Q: The target is an acyl dehydratase from Stappia.

Target sequence: MADAGPVFTVGDRLLSGNARHLPARDIEAYADASGDRNPIHLDDSAAQGVGLPGSIVHGMLVMGQFEAALCAWRAGLTIQTLQTRFLRPLPVGATIHVEGRIAKVLDARSAIVRLSVRDDEGHTICVGDATVSV

Starting nanobody, numbered sequentially: QVQLVESGGGSVQAGGSLRLSCAASGVTDRIIIMGWFRQAPGKQREFVAAIKIRSGDTYYADSVKGRFTITRDNAKNTMYLQMDSLKPEDTAVYYCNALSQLDEYTFTRYWGQGTQVTVSS

In silico complex, binder last:
Amino acid sequence: MADAGPVFTVGDRLLSGNARHLPARDIEAYADASGDRNPIHLDDSAAQGVGLPGSIVHGMLVMGQFEAALCAWRAGLTIQTLQTRFLRPLPVGATIHVEGRIAKVLDARSAIVRLSVRDDEGHTICVGDATVSV
Amino acid sequence: QVQLVESGGGSVQAGGSLRLSCAASGVTDRIIIMGWFRQAPGKQREFVAAIKIRSGDTYYADSVKGRFTITRDNAKNTMYLQMDSLKPEDTAVYYCNALSQLDEYTFTRYWGQGTQVTVSS
């Protein structure tokens, strides 16, 4: 089967997958793999001690969901840069949805993808801009 | 803004060693963490090692602890990954990564193009 050319078109959306659930055991696994064992991610009491309602997901784990979604969206896609602005802490145990669309075509092989992560209540957790190429 | 150039990849027999380098250029003064990820064919990209620029603290995936060492040259924007006691399972493309913090809530992650490491039996 001939592949369609890798032409980016403004407005094209990431093929979003199912919602992603982030239970405590996944956060513990991320802490081990990343070396970031800050107790605000692992211990509700520690998080409450600094003014959070409970333990929160690592910002870098949430940022990684953009990268995972981009790589699943197009075979051969390379992420050159990803800028992320965090708007709201995400509780451990939350479910998130990653969305994105092409905001700008830079040339025949590269584009800027505007991205967001939202929780099940519709709150935006973070937004991103990725420069990608094929 | 930040460009990352990896070098030092290659082929080596099991038990051997390689040293990867990653040179950062451009607007590097806001980089807070540098690190390495790797991706074997058909697998997801996985964390290998990281170093916090200010503190010098280092972090390693369990699969490489005791065998790999990440260091940084303070006079240069260059990070190194010394890989000893290499195993066939370490075969992958290794990607340099840098995280810049632009402000309290805004971060930019930069990726290099990758360097192939092949460990044969």

All structures and binding changes here are computed predictions, not lab measurements.

How does the binder candidate L102S/F107W/T108H/R109I affect binding?

A: Negatively, and the predicted loss is large. In the starting CDR3, F107 rests against target M60 and F86, T108 hydrogen-bonds to target Q83, and R109 forms a salt bridge with target E67, while L102 only grazes Q83. Isoleucine cannot supply that charge, but with no reliable pose for the candidate, the cause stays open.

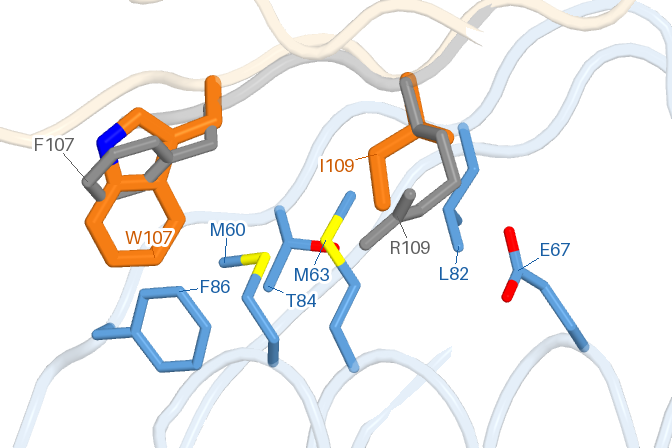
F107W and R109I overlaid on the starting pose near target M60, E67 and F86, with old side chains gray, new ones orange and target residues blue. These views use one predicted model apiece and draw its polar contacts as dashes; a bond that most other predictions lack is treated as absent in the text.

Q: Give me a call on L99S/R109T: keep, cut, or indifferent?

A: Cut; predicted binding is far worse. No convincing complex emerges. Binder L99 lies against target M60 and M63, so these small polar replacements probably sacrifice both hydrophobic contact and the salt bridge at 109.

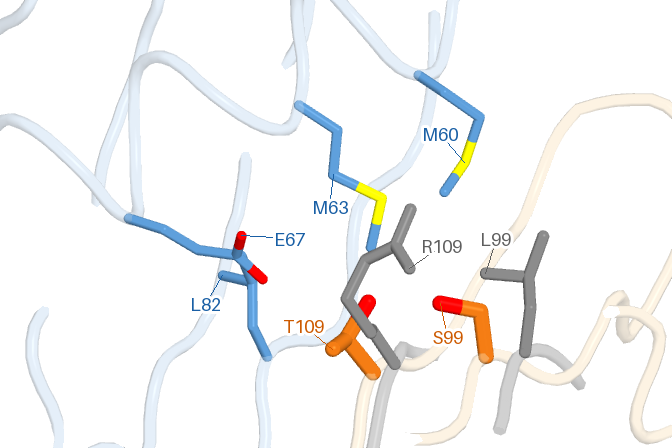
L99S and R109T near target M60, M63 and E67.

Q: What does Y59E/F107H do to the strength of the complex?

A: It weakens it in the prediction. Binder 59, in CDR2, still touches target G35. H107 keeps the contacts with target M60 and F86 and the backbone hydrogen bond to target T84. The contacts don't explain the loss, though polar histidine may suit those greasy neighbors less well.

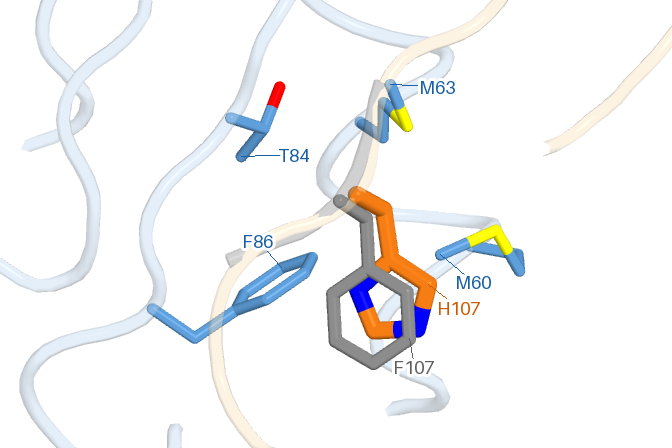
F107H near target M60, T84 and F86.

Q: Does I33T/Y59L bind more tightly than the starting design?

A: Yes, it is predicted to, and it becomes the current lead. Binder 33, in CDR1, has no lasting target contact before or after. At 59, leucine sits against target S34, where tyrosine met G35. That shift may help, but the mutations are not tested separately.

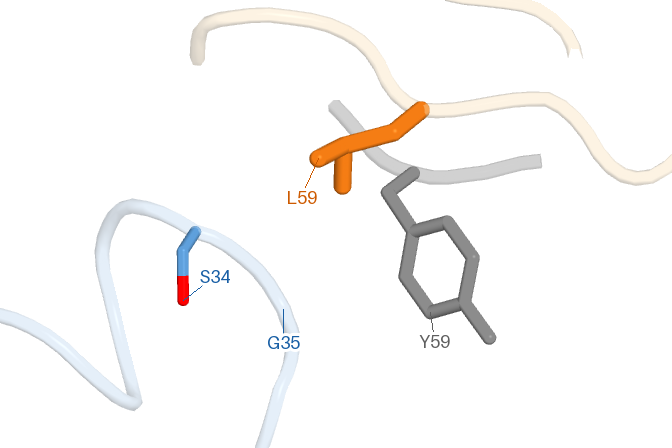
Y59L near target S34 and G35.

Q: Is L59Y/T106S/F107L/R109P expected to enhance or reduce affinity?

A: It is expected to reduce it sharply, and its placement is uncertain. The mutations alter the lead's contacts with target S34, Q83, M60 and F86. Proline is a particular suspect: it lacks both the charge for target E67 and a backbone NH, at a position whose backbone hydrogen-bonds to target L82.

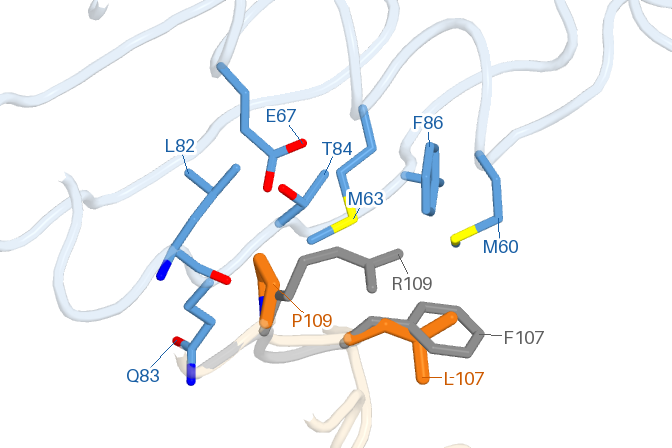
F107L and R109P overlaid on the earlier pose near target M60, E67, L82 and F86.

Q: What happens to binding if we go with L59I/F107V?

A: Modelled binding gets weaker. Binder I59 still meets target S34. V107 keeps target F86 and the backbone bond to T84, but trades M60 for M63. The smaller side chain may fill this site less well in this design.

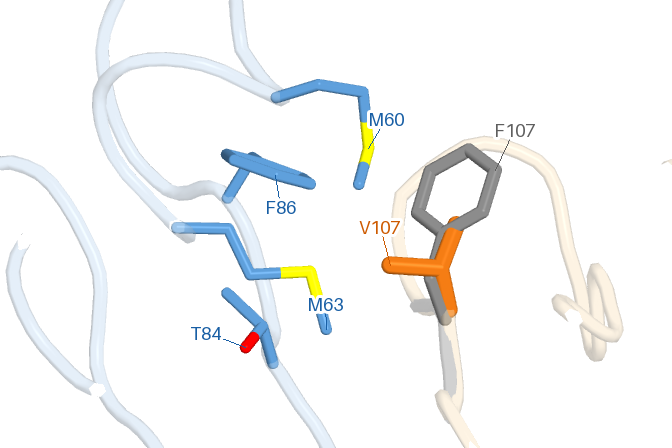
F107V near target M60, M63 and F86.

Q: What's the effect of L59I/F107Y?

A: Neutral, by prediction, so the lead stays. Binder Y107 retains phenylalanine's contacts with target M60, F86 and T84. This candidate and the previous one differ only at 107, so tyrosine is favored over valine here, perhaps because its ring reaches M60.

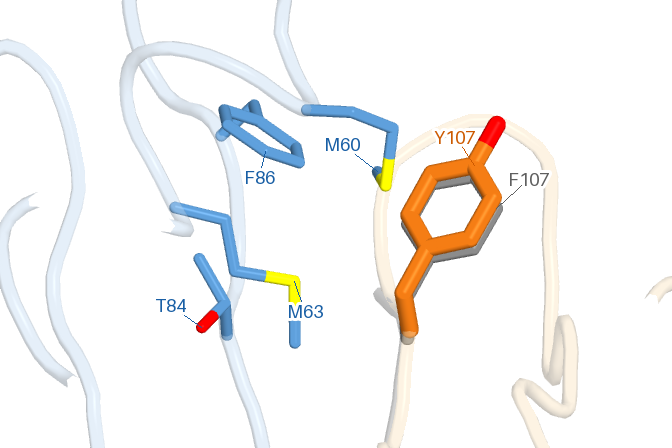
F107Y near target M60, T84 and F86.

Q: Keep, cut, or indifferent on L99F/L102V/T106V/F107W?

A: Cut; computed binding worsens greatly. Yet the binder adds contacts: F99 reaches target M63 as well as M60, V106 reaches target R85 as well as Q83, and W107 adds target G59. V102 still only brushes Q83. Two enlarged side chains around M60 may crowd each other, so more contact need not mean a better fit.

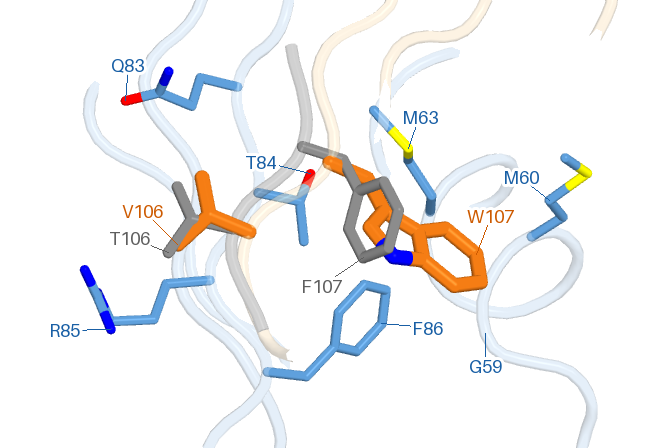
F107W and T106V near target G59, M60, Q83, R85 and F86.

Q: What does T28V/R109K do to the strength of the complex?

A: It strengthens the modelled complex, and this is now the current lead. Binder K109 keeps the salt bridge to target E67 and the backbone bond to L82, and also lays its side chain against M63 and E67. Position 28, in CDR1, makes no consistent contact either way, so lysine is the likelier contributor, though that is an inference.

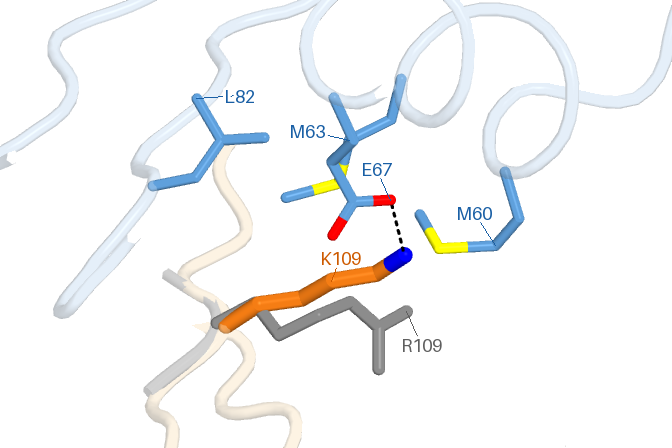
R109K near target M63, E67 and L82.

Q: Does L59Y/T106K bind more tightly than the current lead?

A: No, far less tightly in the prediction. Binder Y59 touches target G35 as well as S34. At 106, threonine's contact with target Q83 gives way to lysine against target R85, putting like charges together, which may be costly. Binder T108 also loses its hydrogen bond to Q83, while binder Q113 gains one to target Q80.

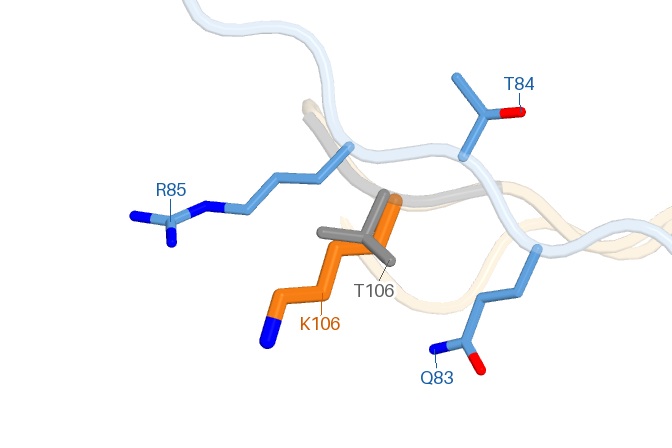
T106K near target Q83 and R85.

Q: Should we expect Y105L/F107L to enhance or reduce affinity?

A: Expect a reduction. Both binder residues keep their backbone hydrogen bonds, 105 to target F86 and 107 to target T84. L107 still touches target M63 and F86 but loses M60. That is a plausible cause, although Y105L could contribute.

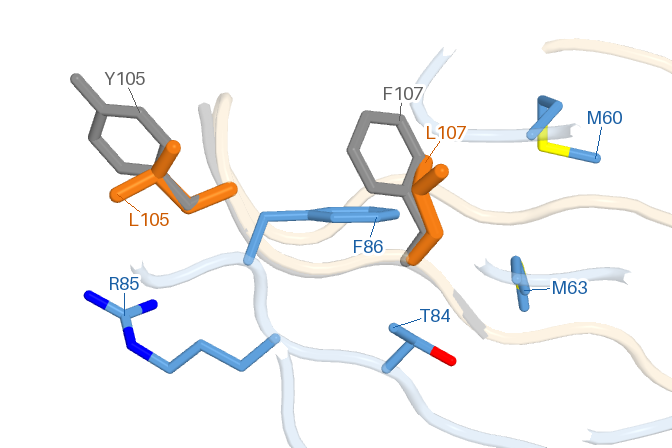
Y105L and F107L near target M60, M63, T84 and F86.

Q: What happens if we go with L59Q/L99Y/F107W/Y110H?

A: Predicted binding gets much weaker, with no dependable pose. In the lead, L59 meets target S34, Y110 meets target T81, and L99 and F107 share target M60. Enlarging both of that pair again suggests crowding, but no single mutation can be blamed.

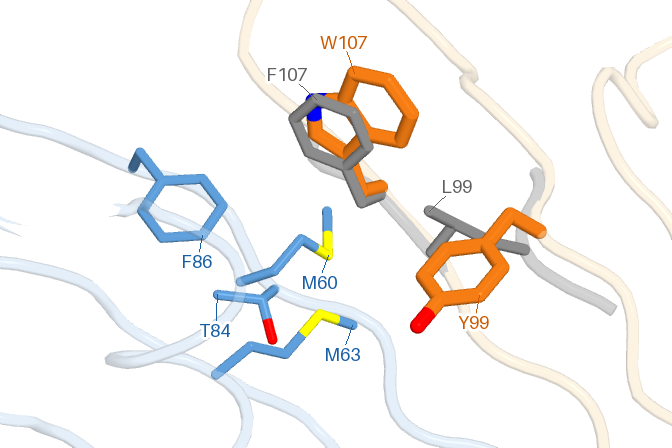
L99Y and F107W near target M60, M63 and F86.

Q: What's the effect of L59F/K109V?

A: Negative, strongly so in the prediction. Binder V109 keeps target M63 and the backbone bond to L82, but the salt bridge with E67 is gone, which probably matters most. F59 also shifts from target S34 to G35, and binder F107 loses its contact with M63.

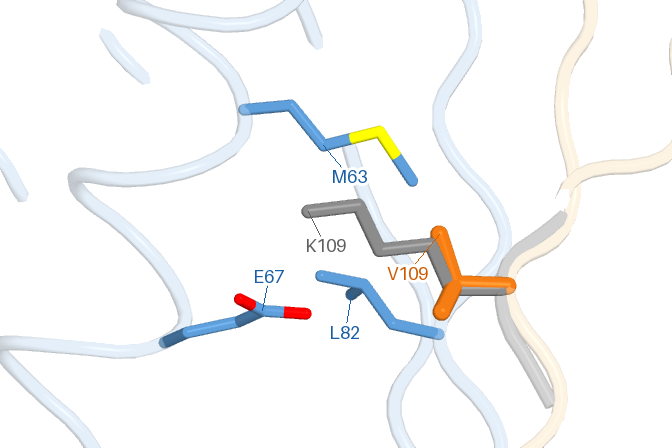
K109V near target M63, E67 and L82.

Q: Your call on L99I/L102E/F107V/Y110R: keep, cut, or indifferent?

A: Keep; predicted binding improves, making this the current lead. Binder I99 holds target M60, and V107 retains M60, M63, F86 and the backbone bond to T84. E102 now grazes target Q83, while R110 only skims target Q80 and T81, where tyrosine rested on T81. These contacts don't readily explain the gain. Valine missed M60 in the earlier candidate, so its fit seems to depend on the rest of the design.

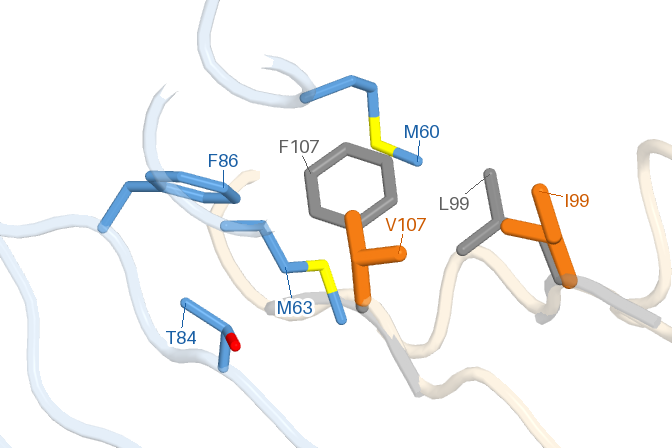
L99I and F107V near target M60, M63 and F86.

Q: What does V107K/T108Y do to the strength of the complex?

A: It weakens it greatly in the prediction, leaving the binding mode unresolved. Lysine would put a charge among hydrophobic target M60, M63 and F86, and tyrosine replaces the compact threonine that hydrogen-bonds to target Q83. Either could be responsible.

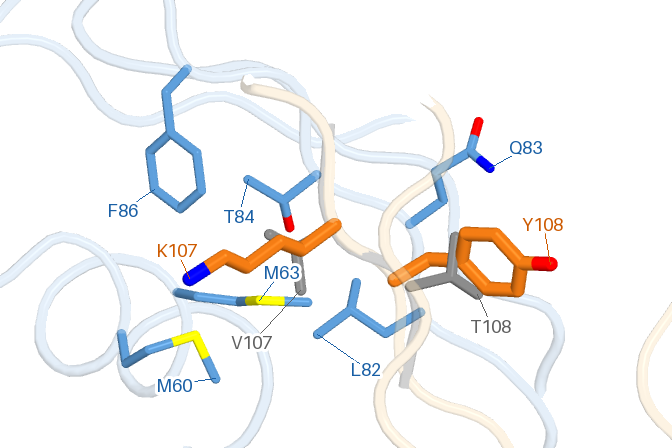
V107K and T108Y overlaid on the earlier pose near target M60, M63, Q83 and F86.

Q: Does L59Y/Y105L/V107L/K109Y bind more tightly than the current lead?

A: No, it is predicted to bind much less tightly, and no trustworthy pose is found. The lead's K109 pairs with target E67 and lies along M60 and M63. Tyrosine cannot replace its charge, though the other mutations, at positions touching target S34 and F86, may add to the loss.

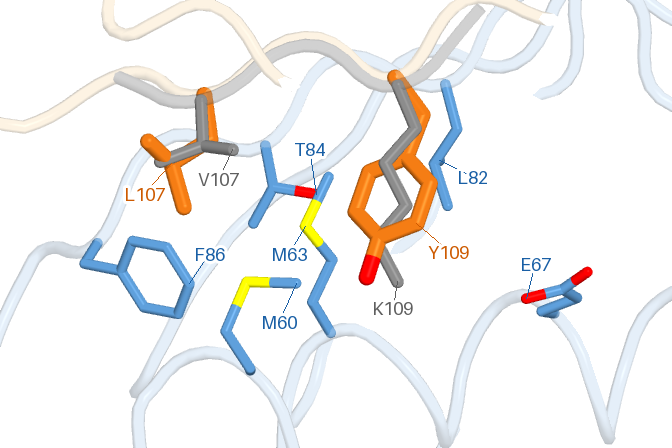
V107L and K109Y near target M60, M63, E67 and F86.

Q: Which design comes out best?

A: The one carrying T28V/I33T/Y59L/L99I/L102E/F107V/R109K/Y110R. It is predicted to bind far better than the start, with a confidently modelled interface.

Its sequence: QVQLVESGGGSVQAGGSLRLSCAASGVVDRIITMGWFRQAPGKQREFVAAIKIRSGDTLYADSVKGRFTITRDNAKNTMYLQMDSLKPEDTAVYYCNAISQEDEYTVTKRWGQGTQVTVSS

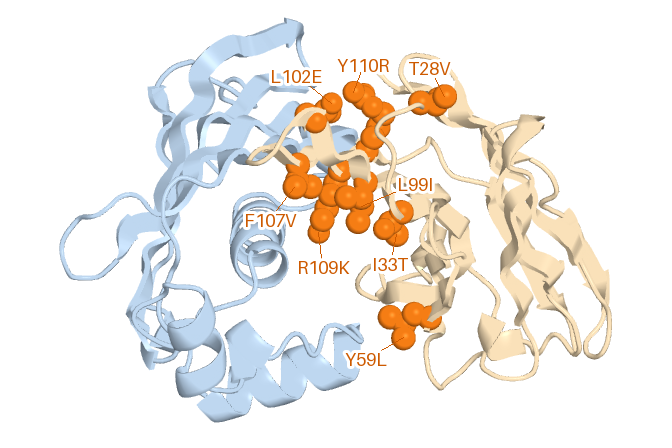
The final complex, with the target pale blue, the binder pale orange and side chains that differ from the start as orange spheres.

Q: What does this target want from a binder?

A: The predictions favor a CDR3 that runs along the target's strand, with backbone hydrogen bonds from binder 105, 107, 109 and framework W111 to target F86, T84, L82 and Q80, respectively.

On one side, they favor hydrophobic side chains against target M60, M63 and F86: leucine or isoleucine at binder 99, and phenylalanine, tyrosine or, in the right setting, valine at 107. Binder 109 appears to need a positive charge for target E67, with lysine in the best design. On the other side, that design keeps threonines at 106 and 108 by target Q83, and D103 paired with target R85. In CDR2, L59 rests on target S34.

The predictions argue against an uncharged residue at 109, lysine at 106 or 107, tryptophan at 107, and bulky rings at both 99 and 107. Each appears only alongside other mutations, so these cautions are inferences.